A binder for this site on a bacterial DUF1330 domain-containing protein had to solve a problem of mixed chemistry. Aromatic side chains on a helix and a loop lay among basic and acidic ones, so covering the nonpolar surface meant approaching charges of both signs.

Target sequence: MPAYIIFTRTKTIDRGELEKYWSMIKKTMNGHAIEVLVSYGNFDVLEGEDIEGIVVAKFPDMASAKNWYYSDSYKAAAAHRIKGAIYNGVLVEGIF

Starting binder, a nanobody (VHH) of 121 residues: QVQLQESGGGLVQPGGSLRLSCAASGFTISTPLMSWVRQAPGEGREWVSSIFVPLEMTWYADSVKGRFTIARDNVKNTLYLLMDSLKSDDTAVYYCAKGLSFTRLSLMEYWGQGTQVTVSS

Modelled complex:
Amino acid sequence: MPAYIIFTRTKTIDRGELEKYWSMIKKTMNGHAIEVLVSYGNFDVLEGEDIEGIVVAKFPDMASAKNWYYSDSYKAAAAHRIKGAIYNGVLVEGIF
Amino acid sequence: QVQLQESGGGLVQPGGSLRLSCAASGFTISTPLMSWVRQAPGEGREWVSSIFVPLEMTWYADSVKGRFTIARDNVKNTLYLLMDSLKSDDTAVYYCAKGLSFTRLSLMEYWGQGTQVTVSS
């Protein structure tokens, strides 16, 4: 069963730190099977609080997604993401 | 002091081609989300194309897919829009923008001055 990590950015705090996170993302993907399906594309907020953007990444399974998210390389990048912006993130198992 | 300067606009016949350039200063074009946005006379701004440079991902409005190509040159710190098969509907001022989302114009914090593209026979 494929898995998806969904990030929504609710507020940018420090653009420099957010851009540092972005500069590191490609390196974090090395050795991981990740397919980015949505990267800050067009969106409509149908309900709930406003957001600034959304990312959807697909993985072969839940374990693969966790291996990336908890990897040392992603943790290093995520430190900049946390300083740069407020995100909500979820990992979900899909049918396809 | 982020600055964006567009160039390469002009008058062209239908079916023609142009290459727009956006020279960036005050930041490295290799890290941000960059967009092209256009504004036709008497209309609002319309998103055209974006690149998320860190992952080399590109997006296009349906109205320009297959005709326009967004590109960049990290050495020249320059963003490009290669426009082919131009139509009269492509007549607009074209802006380069740096922002936090590619289609949400309120999140585009820095804009260039624009370059006029006119498609007319």

All structures and binding outcomes here were computed predictions rather than measurements. Residues are numbered sequentially along each chain, without an antibody numbering scheme. Each mutant was made from the best design so far and compared with it.

## Mutant 1: F102P

F102P in CDR3 made the modelled interaction stronger and was carried forward. Phe102 had rested against the target's Tyr40 and Gly41, whereas proline touched only Tyr40. Elsewhere in the binder, Phe52 left Tyr40, Arg104 gained a hydrogen bond to the backbone of target Phe43, and Tyr110 met target Arg15. Proline restricts the backbone, so it may have favored a loop shape suited to the site.

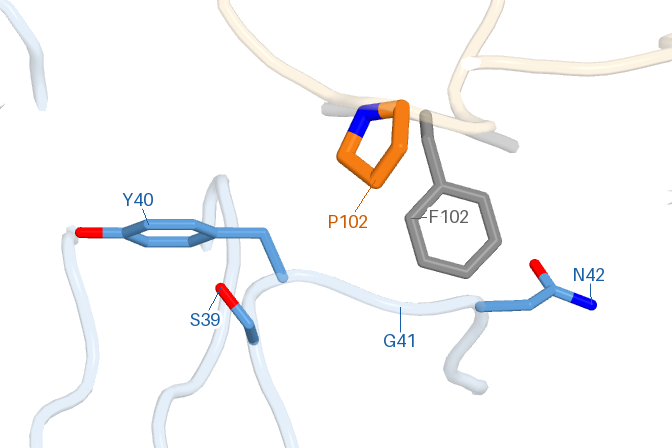
F102P beside target Ser39, Tyr40, Gly41 and Asn42, with the old side chain in gray, the new one in orange and the target's residues in blue. Here and below, any dashes link polar atoms that lie close in one sampled model; the text follows the consensus of the predictions, so the two can differ.

## Mutant 2: P54V+L100F

With P54V+L100F, the modelled interaction became much weaker. Pro54 in CDR2 had lain against target Trp22, and Leu100 in CDR3 against target Thr12 and Arg15, with a backbone hydrogen bond to Arg9. The mutant could not be placed reliably, so there were no new contacts to explain the loss.

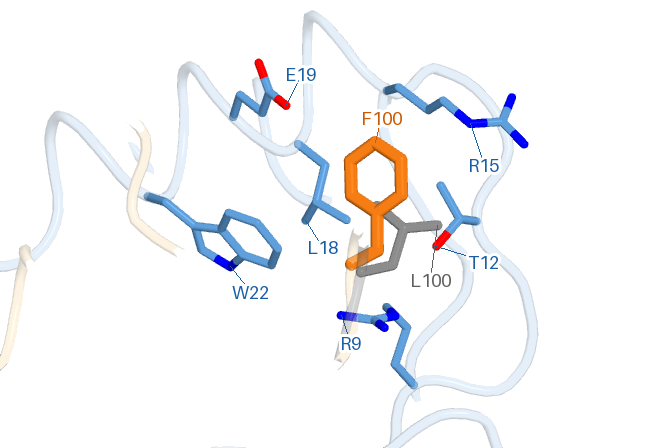
L100F among target Arg9, Thr12, Arg15, Leu18 and Trp22.

## Mutant 3: L100Y+R104M

The CDR3 pair L100Y+R104M weakened the modelled interaction. The binder adopted a different pose, with Tyr100 on target Ile86 and Met104 on target Ile13. The old hydrogen bonds from these positions to Arg9 and the Phe43 backbone were gone, and either substitution could have prompted the move.

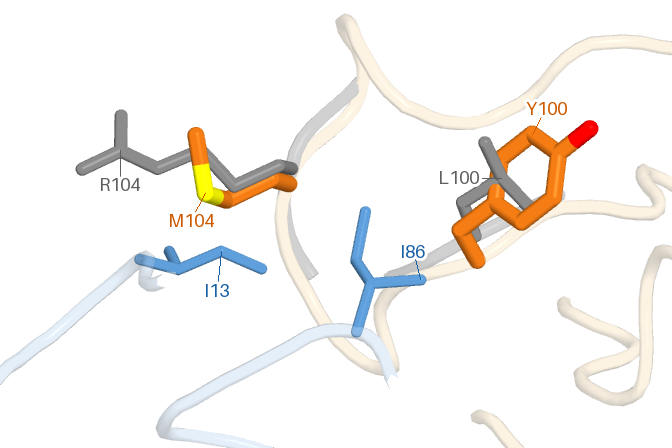
L100Y+R104M near target Ile13 and Ile86, with the old binder laid onto the new pose.

## Mutant 4: T31S

T31S in CDR1 left the modelled interaction about the same and was not kept. Thr31 had only grazed target Glu19, Trp22 and Ser23, and serine made no lasting contact, while the binder's Pro32 and Leu33 settled against Trp22. The threonine methyl group apparently contributed little.

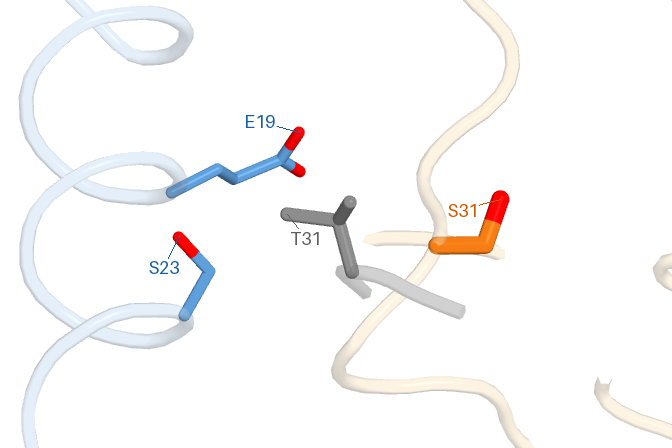
T31S near target Glu19 and Ser23.

## Mutant 5: R104Y+Y110Q

R104Y+Y110Q, both in CDR3, gave a much weaker modelled interaction. Arg104 had touched target Phe43 and hydrogen-bonded to its backbone, and Tyr110 had leaned on target Arg15. No dependable pose emerged, leaving the cause unresolved.

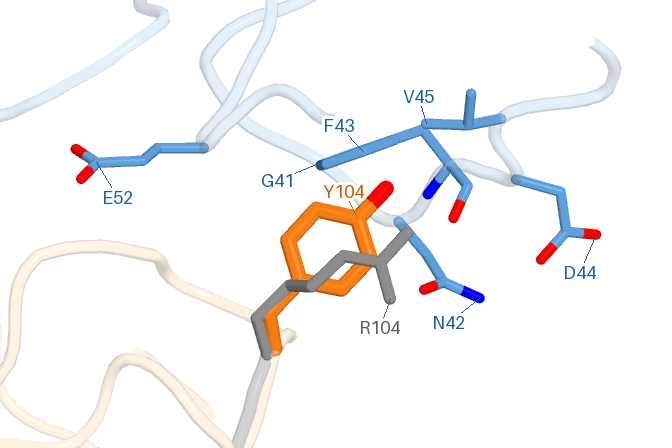
R104Y laid onto the earlier design's pose, near target Asn42, Phe43, Asp44 and Glu52.

## Mutant 6: K98N+T103Y

After K98N+T103Y in CDR3, the modelled interaction was weaker. The salt bridge from Lys98 to target Glu19 gave way to a hydrogen bond from Asn98 to target Arg15, while Tyr103 touched target Asn42 as threonine had. The binder's Glu109 lost its packing against Arg15, although its Pro32 and Leu33 reached target Trp22. Losing the charge pair was a plausible cause, but K98N was not tested alone.

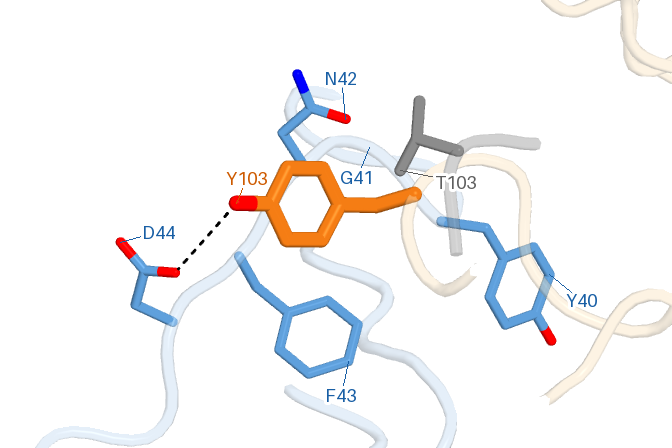
T103Y beside the target loop from Tyr40 to Asp44.

## Mutant 7: P32S+E109D

P32S+E109D strengthened the modelled interaction, and both substitutions were kept. In CDR1, Ser32 merely brushed target Glu19, as proline had. In CDR3, the shorter Asp109 preserved glutamate's packing and salt bridge with target Arg15. New contacts appeared elsewhere, as the binder's Leu33, Met57 and Trp59 met target Trp22, Val36 and Gly41, respectively. The pair may have let the binder sit more snugly, though neither could be credited separately.

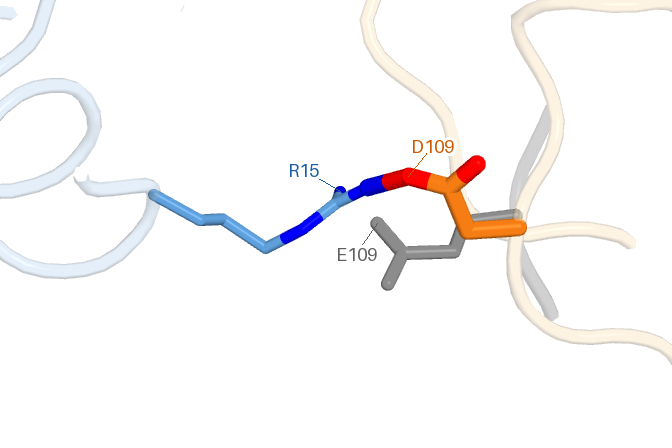
E109D next to target Arg15.

## Mutant 8: S101K

The single CDR3 substitution S101K made the modelled interaction far weaker. Ser101 had lightly touched target Arg9, Tyr40, Phe43 and Glu52. Lysine pressed against Phe43 and Glu52 without forming a salt bridge, and the binder's Arg104 lost its packing on Phe43. The space probably suited a small residue better than a long, charged one.

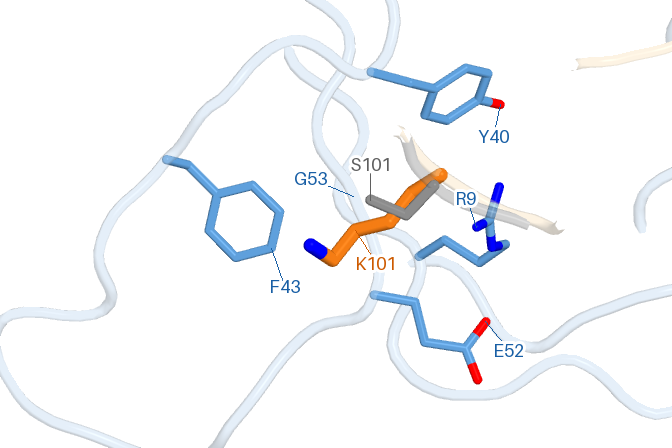
S101K among target Arg9, Tyr40, Phe43 and Glu52.

## Mutant 9: Y110E

Y110E made no appreciable difference to the modelled interaction, so tyrosine stayed. Its ring had rested on target Arg15, whereas glutamate found no stable partner despite carrying the opposite charge to arginine.

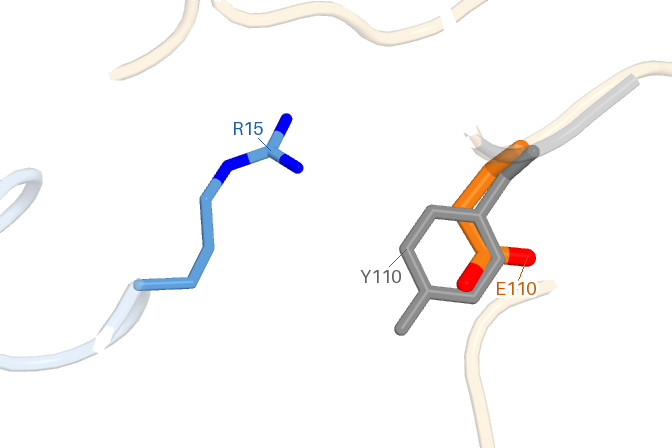
Y110E near target Arg15.

## Mutant 10: R104H

The modelled interaction held steady with R104H, which was not adopted. In the best design so far, Arg104 lay against target Phe43 and formed a salt bridge with target Asp50. Histidine lost the bridge but kept the Phe43 contact and hydrogen-bonded to that residue's backbone, suggesting that the charge pair was replaceable.

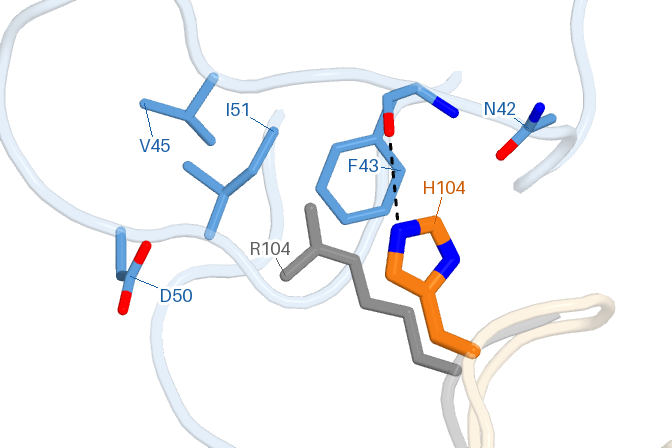
R104H beside target Asn42, Phe43, Asp50 and Ile51.

## Mutant 11: P54L+L107N

Combining CDR2 and CDR3 substitutions in P54L+L107N weakened the modelled interaction sharply. Pro54 had contacted target Trp22, and Leu107 target Glu52, but the mutant had no trustworthy pose. Loss of the rigid proline ring, the nonpolar leucine or both could have been responsible.

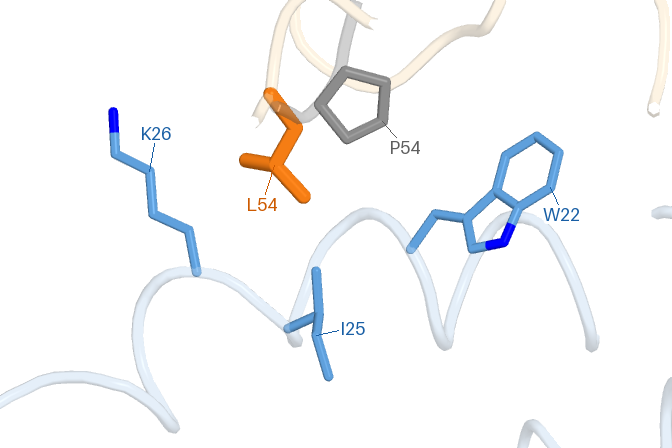
P54L near target Trp22, Ile25 and Lys26.

## Mutant 12: L107F

With L107F, the modelled interaction was essentially unchanged, and leucine was retained. Phenylalanine lay against target Glu52 just as leucine had. The binder's Ser101 gained a hydrogen bond to target Arg9, while its Thr103 lost one to target Asn42. There seemed to be room for a larger nonpolar group, but no benefit from it.

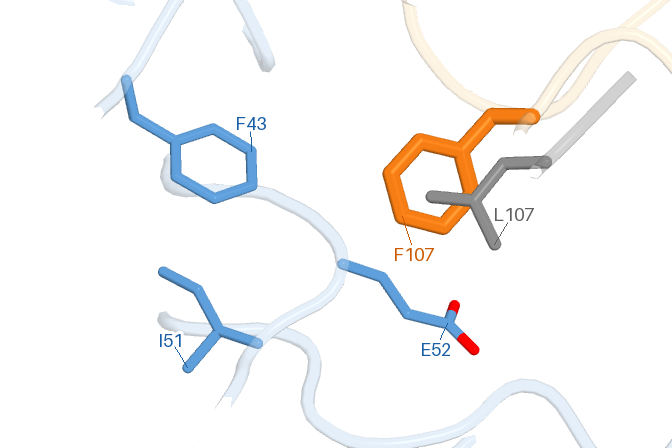
L107F beside target Phe43, Ile51 and Glu52.

## Mutant 13: L107E

L107E produced a weaker modelled interaction. It replaced leucine's contact with target Glu52 by a negative charge close to that acid. Since the bulkier phenylalanine had been tolerated, repulsion was a likelier explanation than size.

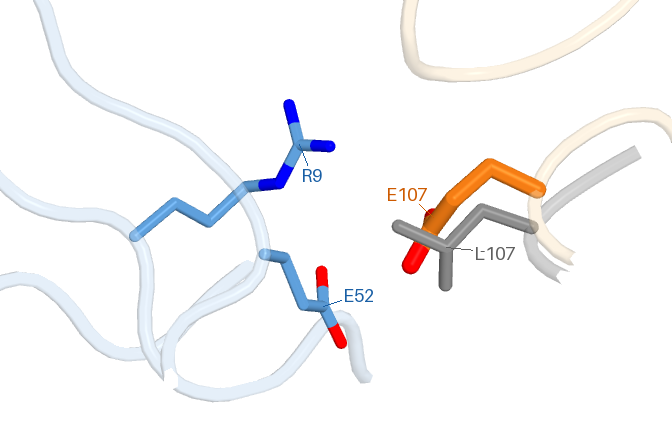
L107E near target Arg9 and Glu52.

## Mutant 14: Y110A

The modelled interaction became weaker with Y110A. Alanine lost the tyrosine's contact with target Arg15, although the binder's Trp59 gained one with target Tyr40. Glutamate had given up the same Arg15 contact without penalty, so the contacts did not explain the difference.

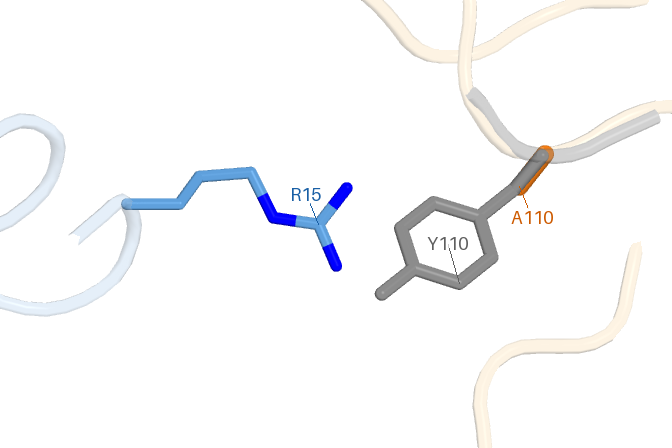
Y110A near target Arg15.

## Mutant 15: T31S+M57I

T31S+M57I gave a stronger modelled interaction and became the best design so far. Thr31 had sat against target Ser23, while serine only skimmed it, along with Glu19 and Trp22. In CDR2, Met57 had covered target Val36 and Ser39, while isoleucine just reached Ser39. These lighter contacts did not account for the gain. T31S alone had been neutral, hinting at a role for Ile57, but that test used an earlier design.

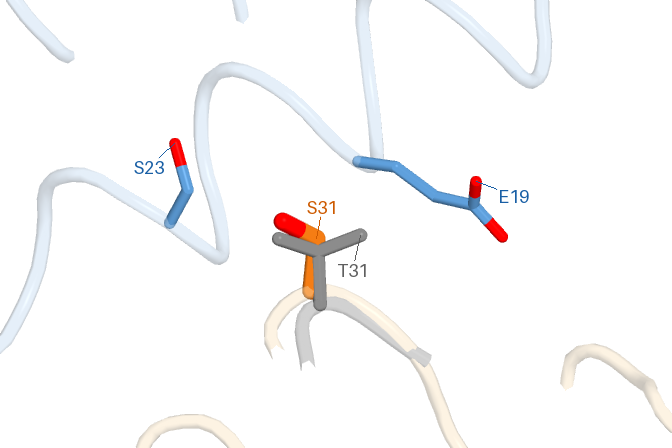
T31S beside target Glu19 and Ser23.

## Mutant 16: L100D

L100D left the modelled interaction much weaker. Aspartate kept leucine's contacts with target Arg9, Thr12 and Arg15, adding a hydrogen bond to Thr12 and a salt bridge to Arg15. The binder's Ser101 also bonded to the backbone of target Glu52. However, the new carboxylate lay near Glu52's own negative charge, and the binder's Asp109 lost its packing on Arg15. Repulsion and the cost of stripping water from a charge probably outweighed the added bonds.

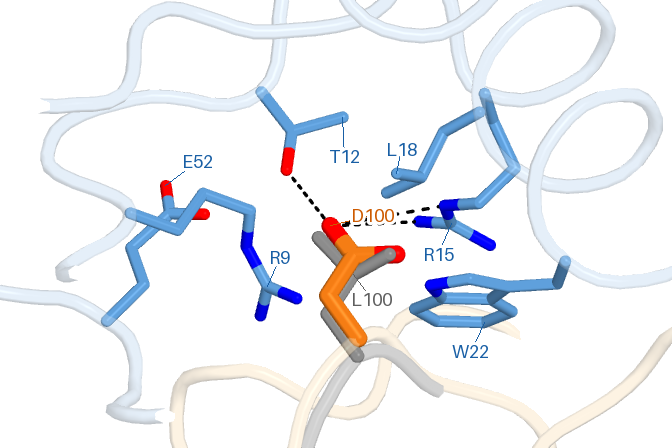
L100D among target Arg9, Thr12, Arg15 and Glu52.

## Mutant 17: S31T+L100F

S31T+L100F weakened the modelled interaction. Thr31 regained its contact with target Ser23, and Phe100 kept leucine's contacts while extending to target Leu18 and Trp22. The ring may have fitted less comfortably despite touching more, but its effect could not be separated from the reversal at position 31.

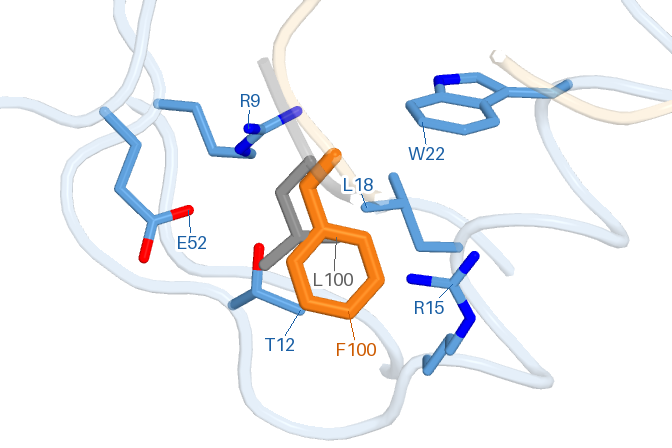
L100F beside target Arg9, Thr12, Arg15, Leu18 and Trp22.

## Mutant 18: P54Q+K98N

With P54Q+K98N, the modelled interaction was far weaker. Gln54 kept proline's contact with target Trp22, reached Ser23 and Lys26, and hydrogen-bonded to the Ser23 backbone. Asn98 again traded the salt bridge with target Glu19 for a hydrogen bond to Arg15. Elsewhere in the binder, Ser31 met Ser23 and Glu56 formed a salt bridge with Lys26, but Asp109 stopped packing against Arg15. The additions apparently could not offset the loss of proline's rigidity, lysine's charge or both.

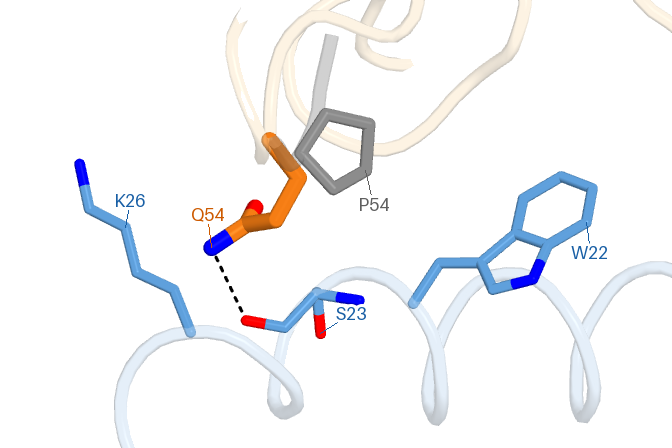
P54Q next to target Trp22, Ser23 and Lys26.

## The overall best design

The best design was mutant 15, carrying T31S+P32S+M57I+F102P+E109D relative to the start. Its modelled interaction was much stronger than the starting design's, and its interface was predicted with confidence.

Final sequence: QVQLQESGGGLVQPGGSLRLSCAASGFTISSSLMSWVRQAPGEGREWVSSIFVPLEITWYADSVKGRFTIARDNVKNTLYLLMDSLKSDDTAVYYCAKGLSPTRLSLMDYWGQGTQVTVSS

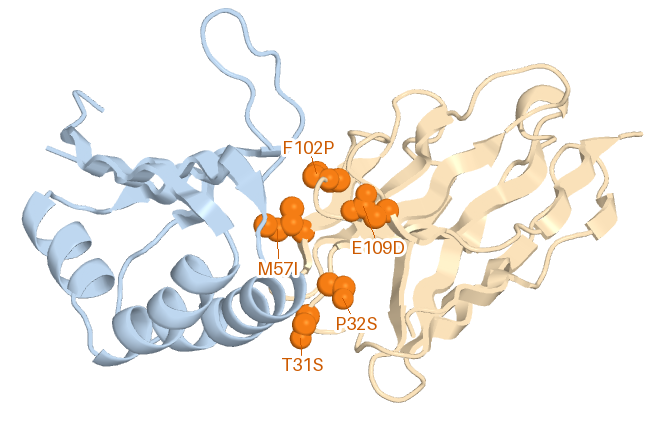
The whole final complex, with the target in pale blue, the binder in pale orange and the side chains that differ from the start as orange spheres.

## What the target wants

The predictions favored nonpolar cover for the target's aromatic residues and their surroundings. The binder's Leu33, Phe52 and Pro54 gathered around target Trp22, and Leu55 lay on target Ile25 and Lys26. Trp59 covered target Ser39 and Gly41, and proline did better than phenylalanine at position 102, against target Tyr40. Complementary charges accompanied this packing, with Lys98 facing target Glu19 and Asp109 facing target Arg15.

Within CDR3, the models favored leucine at 100, a small residue at 101 and a nonpolar one at 107, and accepted arginine or histidine at 104 against target Phe43. They disfavored acids at 100 or 107 near target Glu52, lysine at 101 and alanine at 110. Every mutant that replaced Pro54 or Lys98 was also predicted to bind more weakly, although each carried a second substitution. Overall, the predictions appeared to reward suitable size and charge more than added contacts.